Designing a minibinder against a Tol-Pal-associated thioesterase

The target is the Tol-Pal system-associated acyl-CoA thioesterase from Burkholderiales, and the binder has 65 residues. Every structure and outcome here comes from computational prediction of the interface, and none is measured.

Target sequence: MAIETPTPLSTLDIRVYYEDTDAGGVMYYANYLKFFERGRTEWLRRLGVNQSELAAKEHRLFVIKKVEIQYRIPARLDDLLSIHSRITRLGHASITFDQSALRGNELLCQSGIQVACVDARTYRPAALTHELRTLLEKAQN

Starting design: GEVYRFPFRLGDAEKMLREIEEAERRVDPATRPVLRNAMRFVREMAEGAGRFSPDARVIASFEEQ

Co-folded model of the target and the binder:
């Protein structure tokens, strides 16, 4: 008999590399969105959700529908960022994440990101599968 | 610092960019760096910075230093 607890917060450490920065060593602003996508991928993986299998076997994948993002402090070459991810809302065909990027205790970027579930073959809106919804509901809170 | 918000639909990124360019010429010099940061972000988004719905909406905020 196993007792499952919610996964309220997930963290992922990412080093800022040359490829992430301009000639002045400042990270591209949109790179936060790429790092947040990795954070969501790892959050789902910890729940046992493999996105490539979800697409291949269940024909479901996620696209960003809405982003609210606040850039506070620039990230620079060689910074070590801690990407924090948690779910704040679960819809019928969507998941809303609260995601932040920190350097130590310093908040660099804060966001709310809504991803929509779509059919992987058509990219039209699709409901979360029953199994996926069950896992996400257990992780809520 | 003051926080400046830039709401746009991803499909309207070029329009938002033009609006920011026009605003940059009229604002206090101290505000221009914030607008340049916003323009940089909007260009990066227009160049395909992720997997987005065609009608995705963005609100980006930048803090004046």
């Amino acid at each position: 008999m196993a007792i499952e607890t919610p996964t309220p917060l997930s963290t992922l450490d990412i080093r800022v590399y040359y490829e992430d920065t301009d000639a002045g060593g400042v990270m591209y602003y949109a790179n936060y969105l790429k790092f947040f996508e990795r954070g969501r991928t790892e959050w789902l993986r910890r729940l046992g959700v493999n996105q490539s299998e979800l697409a291949a076997k269940e024909h479901r994948l996620f696209v960003i529908k809405k982003v609210e993002i606040q850039y506070r402090i620039p990230a620079r070459l060689d910074d070590l960022l801690s990407i924090h991810s948690r779910i704040t809302r679960l819809g019928h065909a969507s998941i809303t994440f609260d995601q932040s990027a920190l350097r130590g205790n310093e908040l660099l970027c804060q966001s709310g990101i809504q991803v929509a579930c779509v059919d992987a073959r058509t990219y039209r809106p699709a409901a979360l599968t029953h199994e996926l919804r069950t896992l996400l509901e257990k992780a809520q809170n | 610092g003051e926080v400046y918000r830039f709401p746009f639909r991803l499909g309207d990124a070029e329009k938002m960019l033009r609006e920011i360019e026009e605003a940059e010429r009229r604002v206090d010099p101290a505000t221009r760096p914030v607008l340049r940061n916003a323009m940089r972000f909007v260009r990066e988004m227009a160049e395909g910075a992720g997997r987005f719905s065609p009608d995705a909406r963005v609100i980006a905020s930048f803090e004046e230093q």

The starting design sits on two neighboring surfaces. Its second helix lays N37, R40, F41, E44 and M45 against the target region around Y28, Y29, A30 and L33. A loop and the second strand then follow the target strand from I64 to Y71, pairing with it through backbone hydrogen bonds. Binder R5, R40 and D55 form salt bridges with target E68, D22 and K65, respectively.

Each candidate is built on the best design so far, the incumbent, and compared with it. Substitutions always refer to the binder.

1. M45F replaces a helix methionine that rests against target L33. With it in place, the binder is predicted to bind worse. The phenylalanine still meets L33, while binder Q65 loses its hydrogen bond to the backbone of target R72. The rigid ring finds no new partner and may fit less easily than a flexible chain.

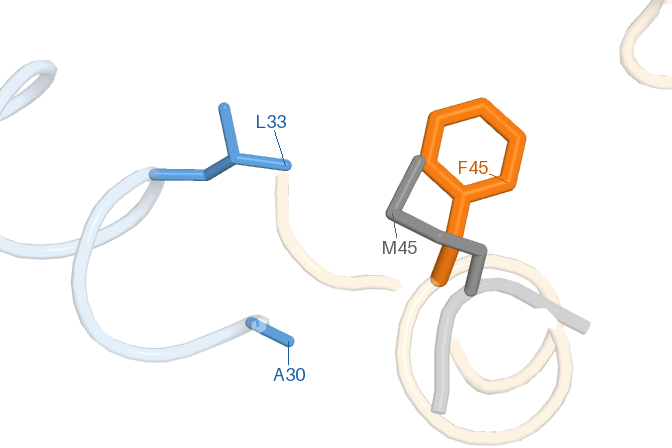
M45F beside target A30 and L33, with the old side chain gray, the new one orange and target residues blue. Dashes in these pictures mark polar contacts in a single prediction; only those that persist from model to model count as bonds in the text.

2. F41Y+R51E+S53Q changes a helix ring lying against target Y29, A30 and Y71, and two loop residues whose backbones bond to target I64. S53 also touches target K65. The combination makes for a far worse binder in the prediction. No reliable bound arrangement emerges, so the loss cannot be traced to any one substitution.

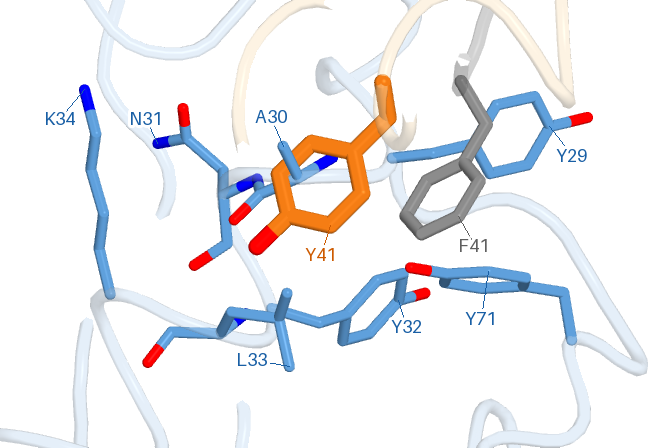
F41Y laid onto the earlier design's pose, near target Y29, A30, L33 and Y71.

3. M45L+R57Q alters the contact with target L33 and a strand residue whose backbone pairs with target K65 and V67. The computed result is near parity with the incumbent. The leucine only grazes target A30 and L33, and the glutamine keeps the pairing. Backbone bonds need no particular side chain, which probably explains the tolerance at 57.

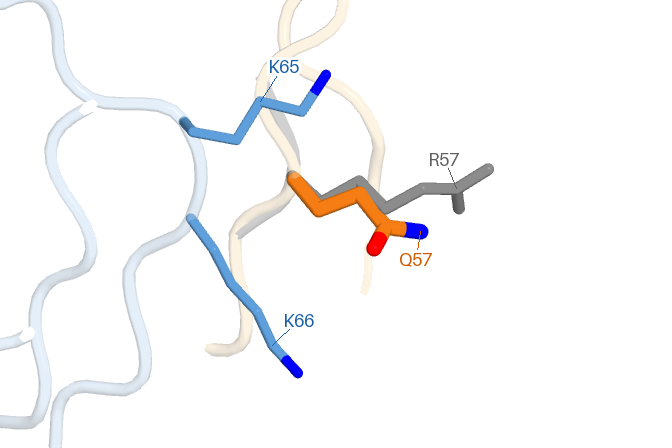
R57Q beside target K65 and K66.

4. R40D+E44W replaces two polar helix residues. R40 bridges to target D22, bonds to the V26 backbone and lies against Y28 and Y29; E44 touches target Y28 and A30 and bonds to the backbones of Y29 and A30. For predicted binding, the pair is about inconsequential. The aspartate has no lasting partner, and binder N37, F41 and M45 also lose contacts. However, the tryptophan covers target A30, L33 and K34, and the binder's tail gains contact with target R72 and P74. New packing may offset the lost polar bonds.

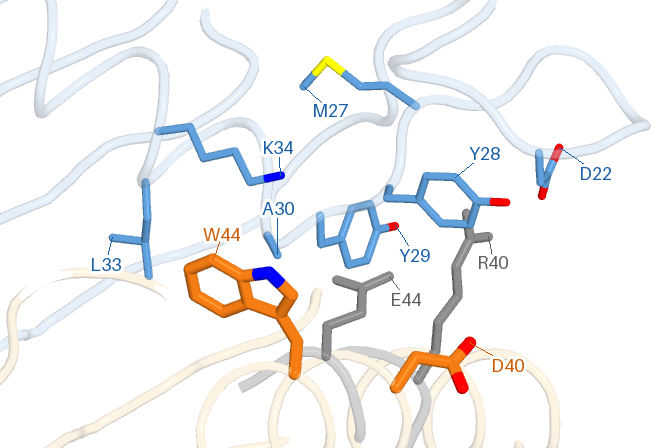
R40D+E44W near target D22, Y28, Y29, A30, L33 and K34.

5. E44D+R51P+A60D shortens the glutamate that bonds to target Y29 and A30, changes a loop residue paired with target I64, and charges a strand alanine that brushes target I69 and Y71. The modelled variant binds far less favorably than the incumbent. Its placement is too uncertain to read contacts from. Shorter reach, proline's missing backbone NH and a charge beside nonpolar residues are all possible causes.

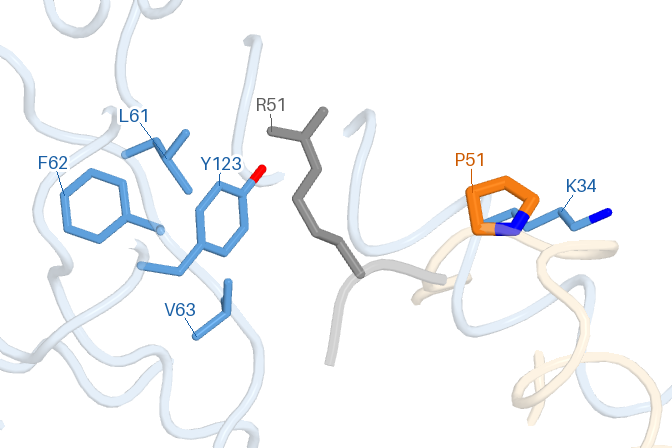
R51P laid onto the earlier design's pose, near target K34, L61, F62, V63 and Y123.

6. R57N changes only the strand residue paired with target K65 and V67. Predicted affinity holds roughly steady. The asparagine keeps the same backbone bonds, supporting the inference that the arginine side chain contributes little.

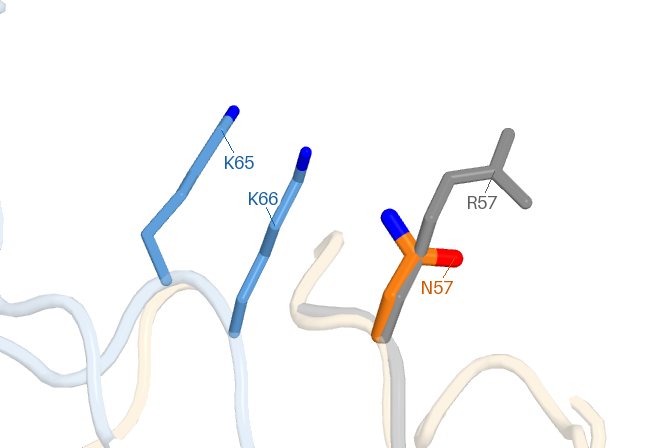
R57N beside target K65 and K66.

7. F52K puts a charged chain in place of the loop ring resting on target I64. The model suggests that this binder binds worse. The lysine makes no stable contact. Binder A56 now touches I64, but R51 and S53 lose their backbone bonds to it, and D55 loses its salt bridge to target K65. The phenylalanine probably anchors the loop so that its neighbors can bond.

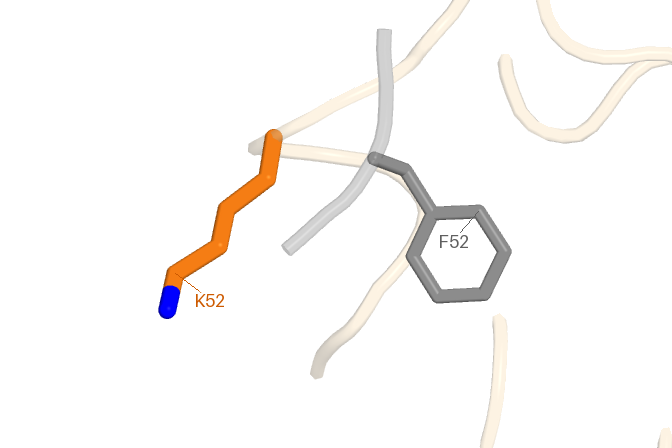
F52K, with the old binder laid onto the new pose and no target residue close enough to be drawn.

8. F41Y, now alone, adds a hydroxyl to the ring lying against target Y29, A30 and Y71. It makes for a worse predicted binder. The tyrosine keeps those contacts and hydrogen-bonds to Y71, and binder V58 reaches target V67, but binder E44 loses its bond to the A30 backbone. The site may have little room for a larger ring. The loss is smaller than in candidate 2, suggesting that the loop substitutions added to that one.

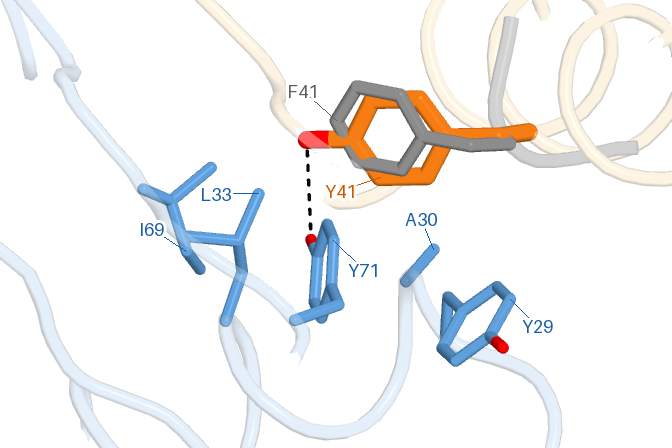
F41Y among target Y29, A30, L33, I69 and Y71.

9. S53I+A56N enlarges two small loop residues that touch target K65, with S53 also bonded to the backbone of I64. The computed result is a large loss relative to the incumbent. The binder has no dependable position on the target. Crowding in the loop is plausible, although neither substitution is isolated.

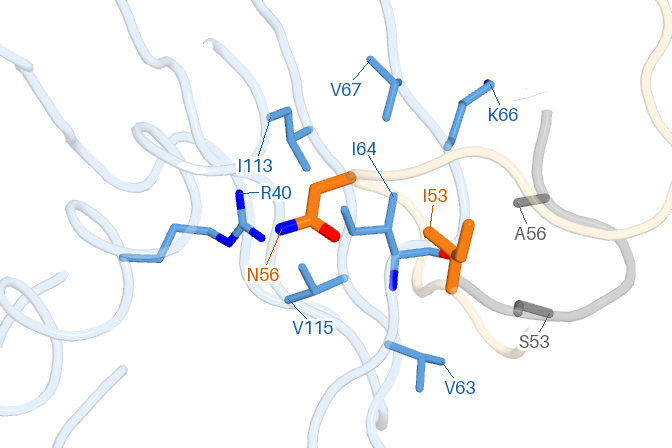
S53I+A56N laid onto the earlier design's pose, near target V63, I64, K66 and V67.

10. F62Y adds a hydroxyl to the strand ring that meets target Y29 and Y71. For predicted binding, it is very harmful. The tyrosine retains only Y71, and binder N37 loses its hydrogen bond to Y29, although V58 gains contact with target V67. The hydroxyl seems to disrupt a close fit where the binder's helix and strand converge on Y29.

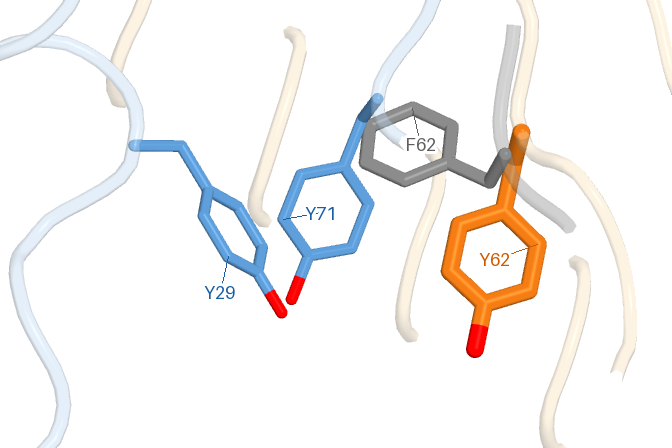
F62Y beside target Y29 and Y71.

11. N37V+R40F makes two helix positions nonpolar, replacing the asparagine bonded to target Y29 and the arginine bridged to target D22. In the modelled complex, the variant binds far less favorably. The valine touches target Y29 and Y71, while the phenylalanine lies against A30 and L33. Binder F41 loses Y29, and E44 loses Y28 and its bond to A30, suggesting a displaced helix. The missing salt bridge is an incomplete explanation, since candidate 4 also lacks it.

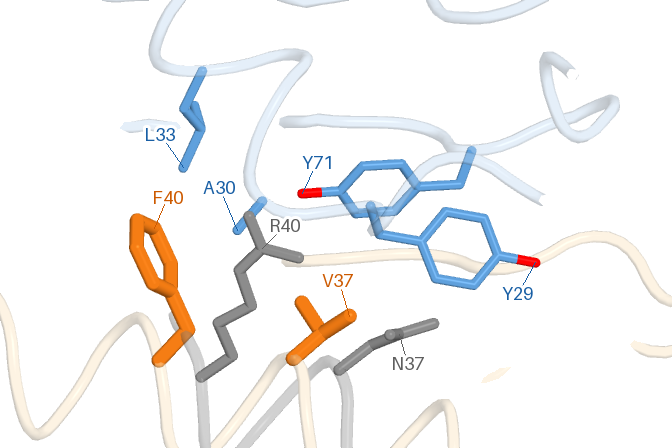
N37V+R40F near target Y29, A30, L33 and Y71, with the old binder laid onto the new pose.

12. S61I changes a strand serine that touches target Q70 and pairs with the backbones of I69 and Y71. Predicted affinity goes up, and this candidate becomes the incumbent. The isoleucine keeps the pairing and lies across both E68 and Q70 of the target, though binder Q65 loses its bond to target R72. A beta-branched residue suits a strand, and this one probably benefits from covering the nonpolar stems of those polar side chains.

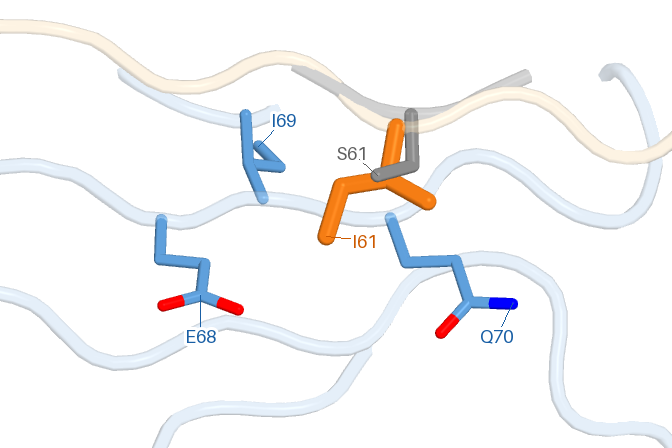
S61I beside target E68, I69 and Q70.

13. E44V+S53I+A56Y replaces the glutamate bonded to target Y29 and A30, the serine bonded to target I64, and the alanine against target K65. With these in place, the binder is expected to bind far worse. No trustworthy complex is obtained. As in candidate 9, positions 53 and 56 grow together, which fits a crowded loop, but E44V may also contribute.

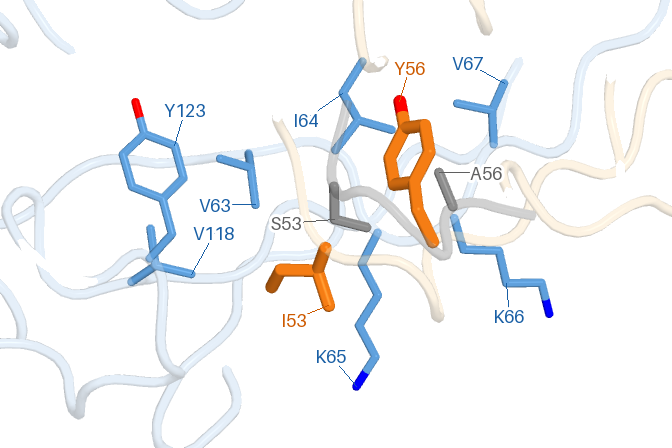
S53I+A56Y near target V63, I64, K65, K66 and V67.

14. R51Y+A56S+I61R changes loop residues that meet target I64 and K65, plus the isoleucine over target E68 and Q70. The set makes for a far worse modelled binder. The tyrosine keeps its backbone bond and touches target E37, the serine bonds to the I64 backbone, and the arginine bridges to E68 and bonds to Q70. Meanwhile, binder R5 and D55 lose their salt bridges and S53 loses its backbone pairing. The new polar contacts appear to displace existing ones.

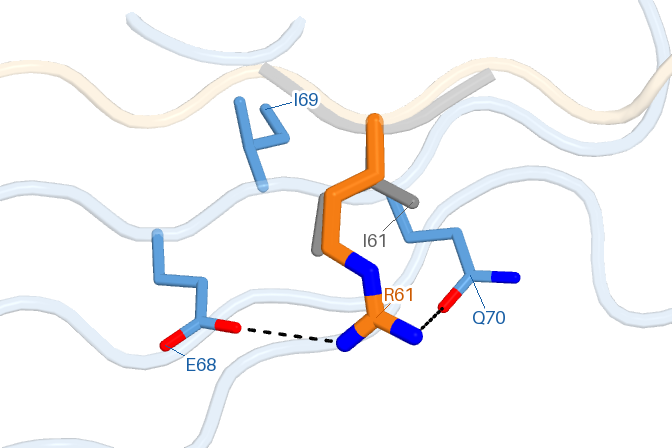
I61R beside target E68, I69 and Q70.

15. N37V+A60M replaces the asparagine bonded to target Y29 and the alanine that brushes target I69. The predicted result is a loss relative to the incumbent. The valine touches Y29 without a hydrogen bond, and the methionine still only skims I69. Either could be responsible: valine is poorly suited to helices, and the extra bulk at 60 gains no contact.

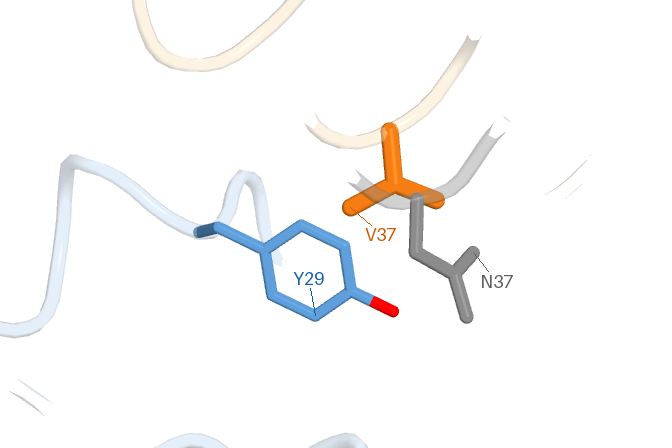
N37V beside target Y29.

16. R57E reverses the charge of the residue paired with target K65 and V67. For computed binding, it makes little difference. The glutamate keeps the pairing and touches target K66, without a salt bridge. Complementary charge apparently offers little by itself here.

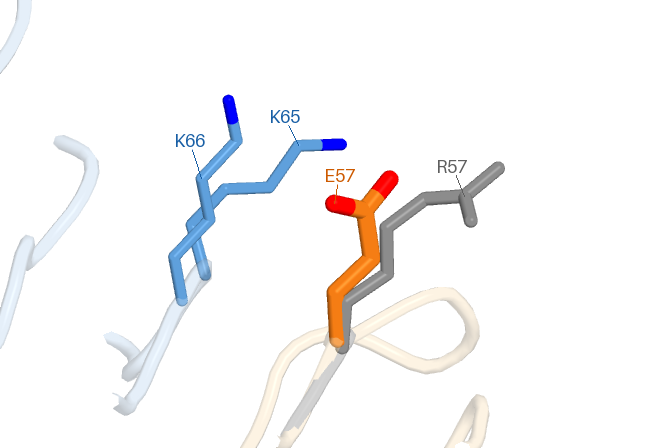
R57E beside target K65 and K66.

17. N37A+R57E+I59T combines that reversal with changes to the asparagine bonded to target Y29 and to a strand isoleucine, which touches target E68 and pairs with V67 and I69. The modelled variant binds more favorably and becomes the incumbent, carrying all three forward. The alanine still touches Y29, both strand positions keep their pairing, and binder F41 gains contact with target I69. Since R57E alone is neutral, the gain probably involves the other substitutions. A small, helix-favoring alanine may let the helix settle better.

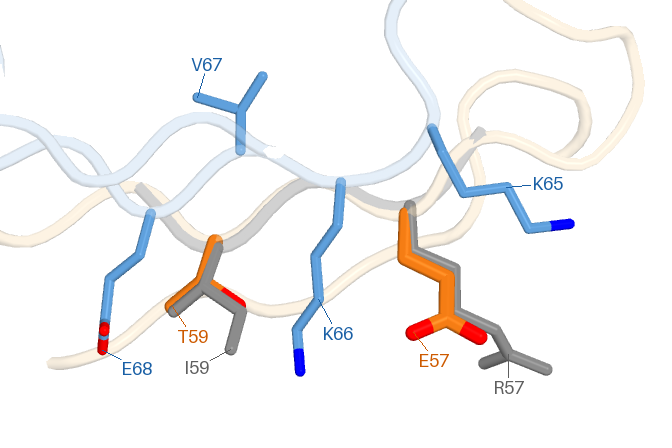
R57E+I59T along target K65, K66, V67 and E68.

18. F41A+T59I removes the ring now lying against target Y29, I69 and Y71, and restores isoleucine beside target E68. Predicted affinity goes up, and both substitutions are kept. The alanine still touches Y29 and Y71, and the isoleucine makes the same contacts as the threonine. Binder A49 now reaches target A30 and L33, and E57 touches K66. Less bulk at 41 may allow closer seating, consistent with the loss from F41Y, but the two substitutions are not separated.

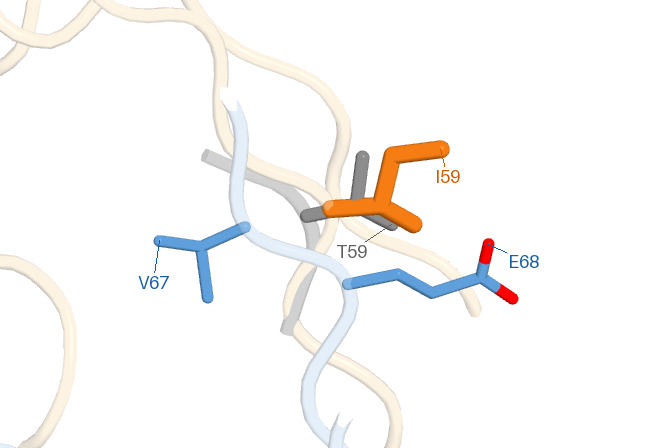
T59I beside target V67 and E68.

Candidate 18 is the best design overall. It differs from the start by N37A+F41A+R57E+S61I and is predicted to bind far better, with a confidently modelled interface.

Final design: GEVYRFPFRLGDAEKMLREIEEAERRVDPATRPVLRAAMRAVREMAEGAGRFSPDAEVIAIFEEQ

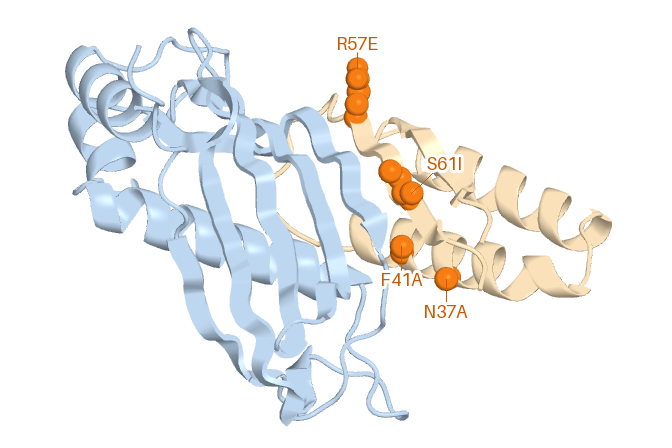
The whole final complex, with the target pale blue, the binder pale orange and side chains that differ from the start as orange spheres.

For this target, the predictions favor a binder that pairs along the strand from I64 to Y71 through its positions 51, 53, 57, 59 and 61. Isoleucine suits 61, over target E68 and Q70. Position 59 accommodates isoleucine or threonine, both beta-branched, while 57 accepts varied polar side chains. Binder F52 against target I64 and F62 against target Y29 and Y71 appear to be the aromatic anchors.

On the helix, the predictions favor alanine at 37 and 41, although each is tested only in combination, and a flexible nonpolar chain at 45 near target L33. The best design retains E44's bonds to the target backbone and the salt bridges from binder R5, R40 and D55, though R40 and E44 can be exchanged together at little predicted cost.

The predictions disfavor tyrosine at 41 or 62, phenylalanine at 45 and lysine at 52. Combinations that enlarge 53 or 56, or put valine at 37, also fare poorly. A new hydrogen bond or salt bridge should always be weighed against the contacts it displaces.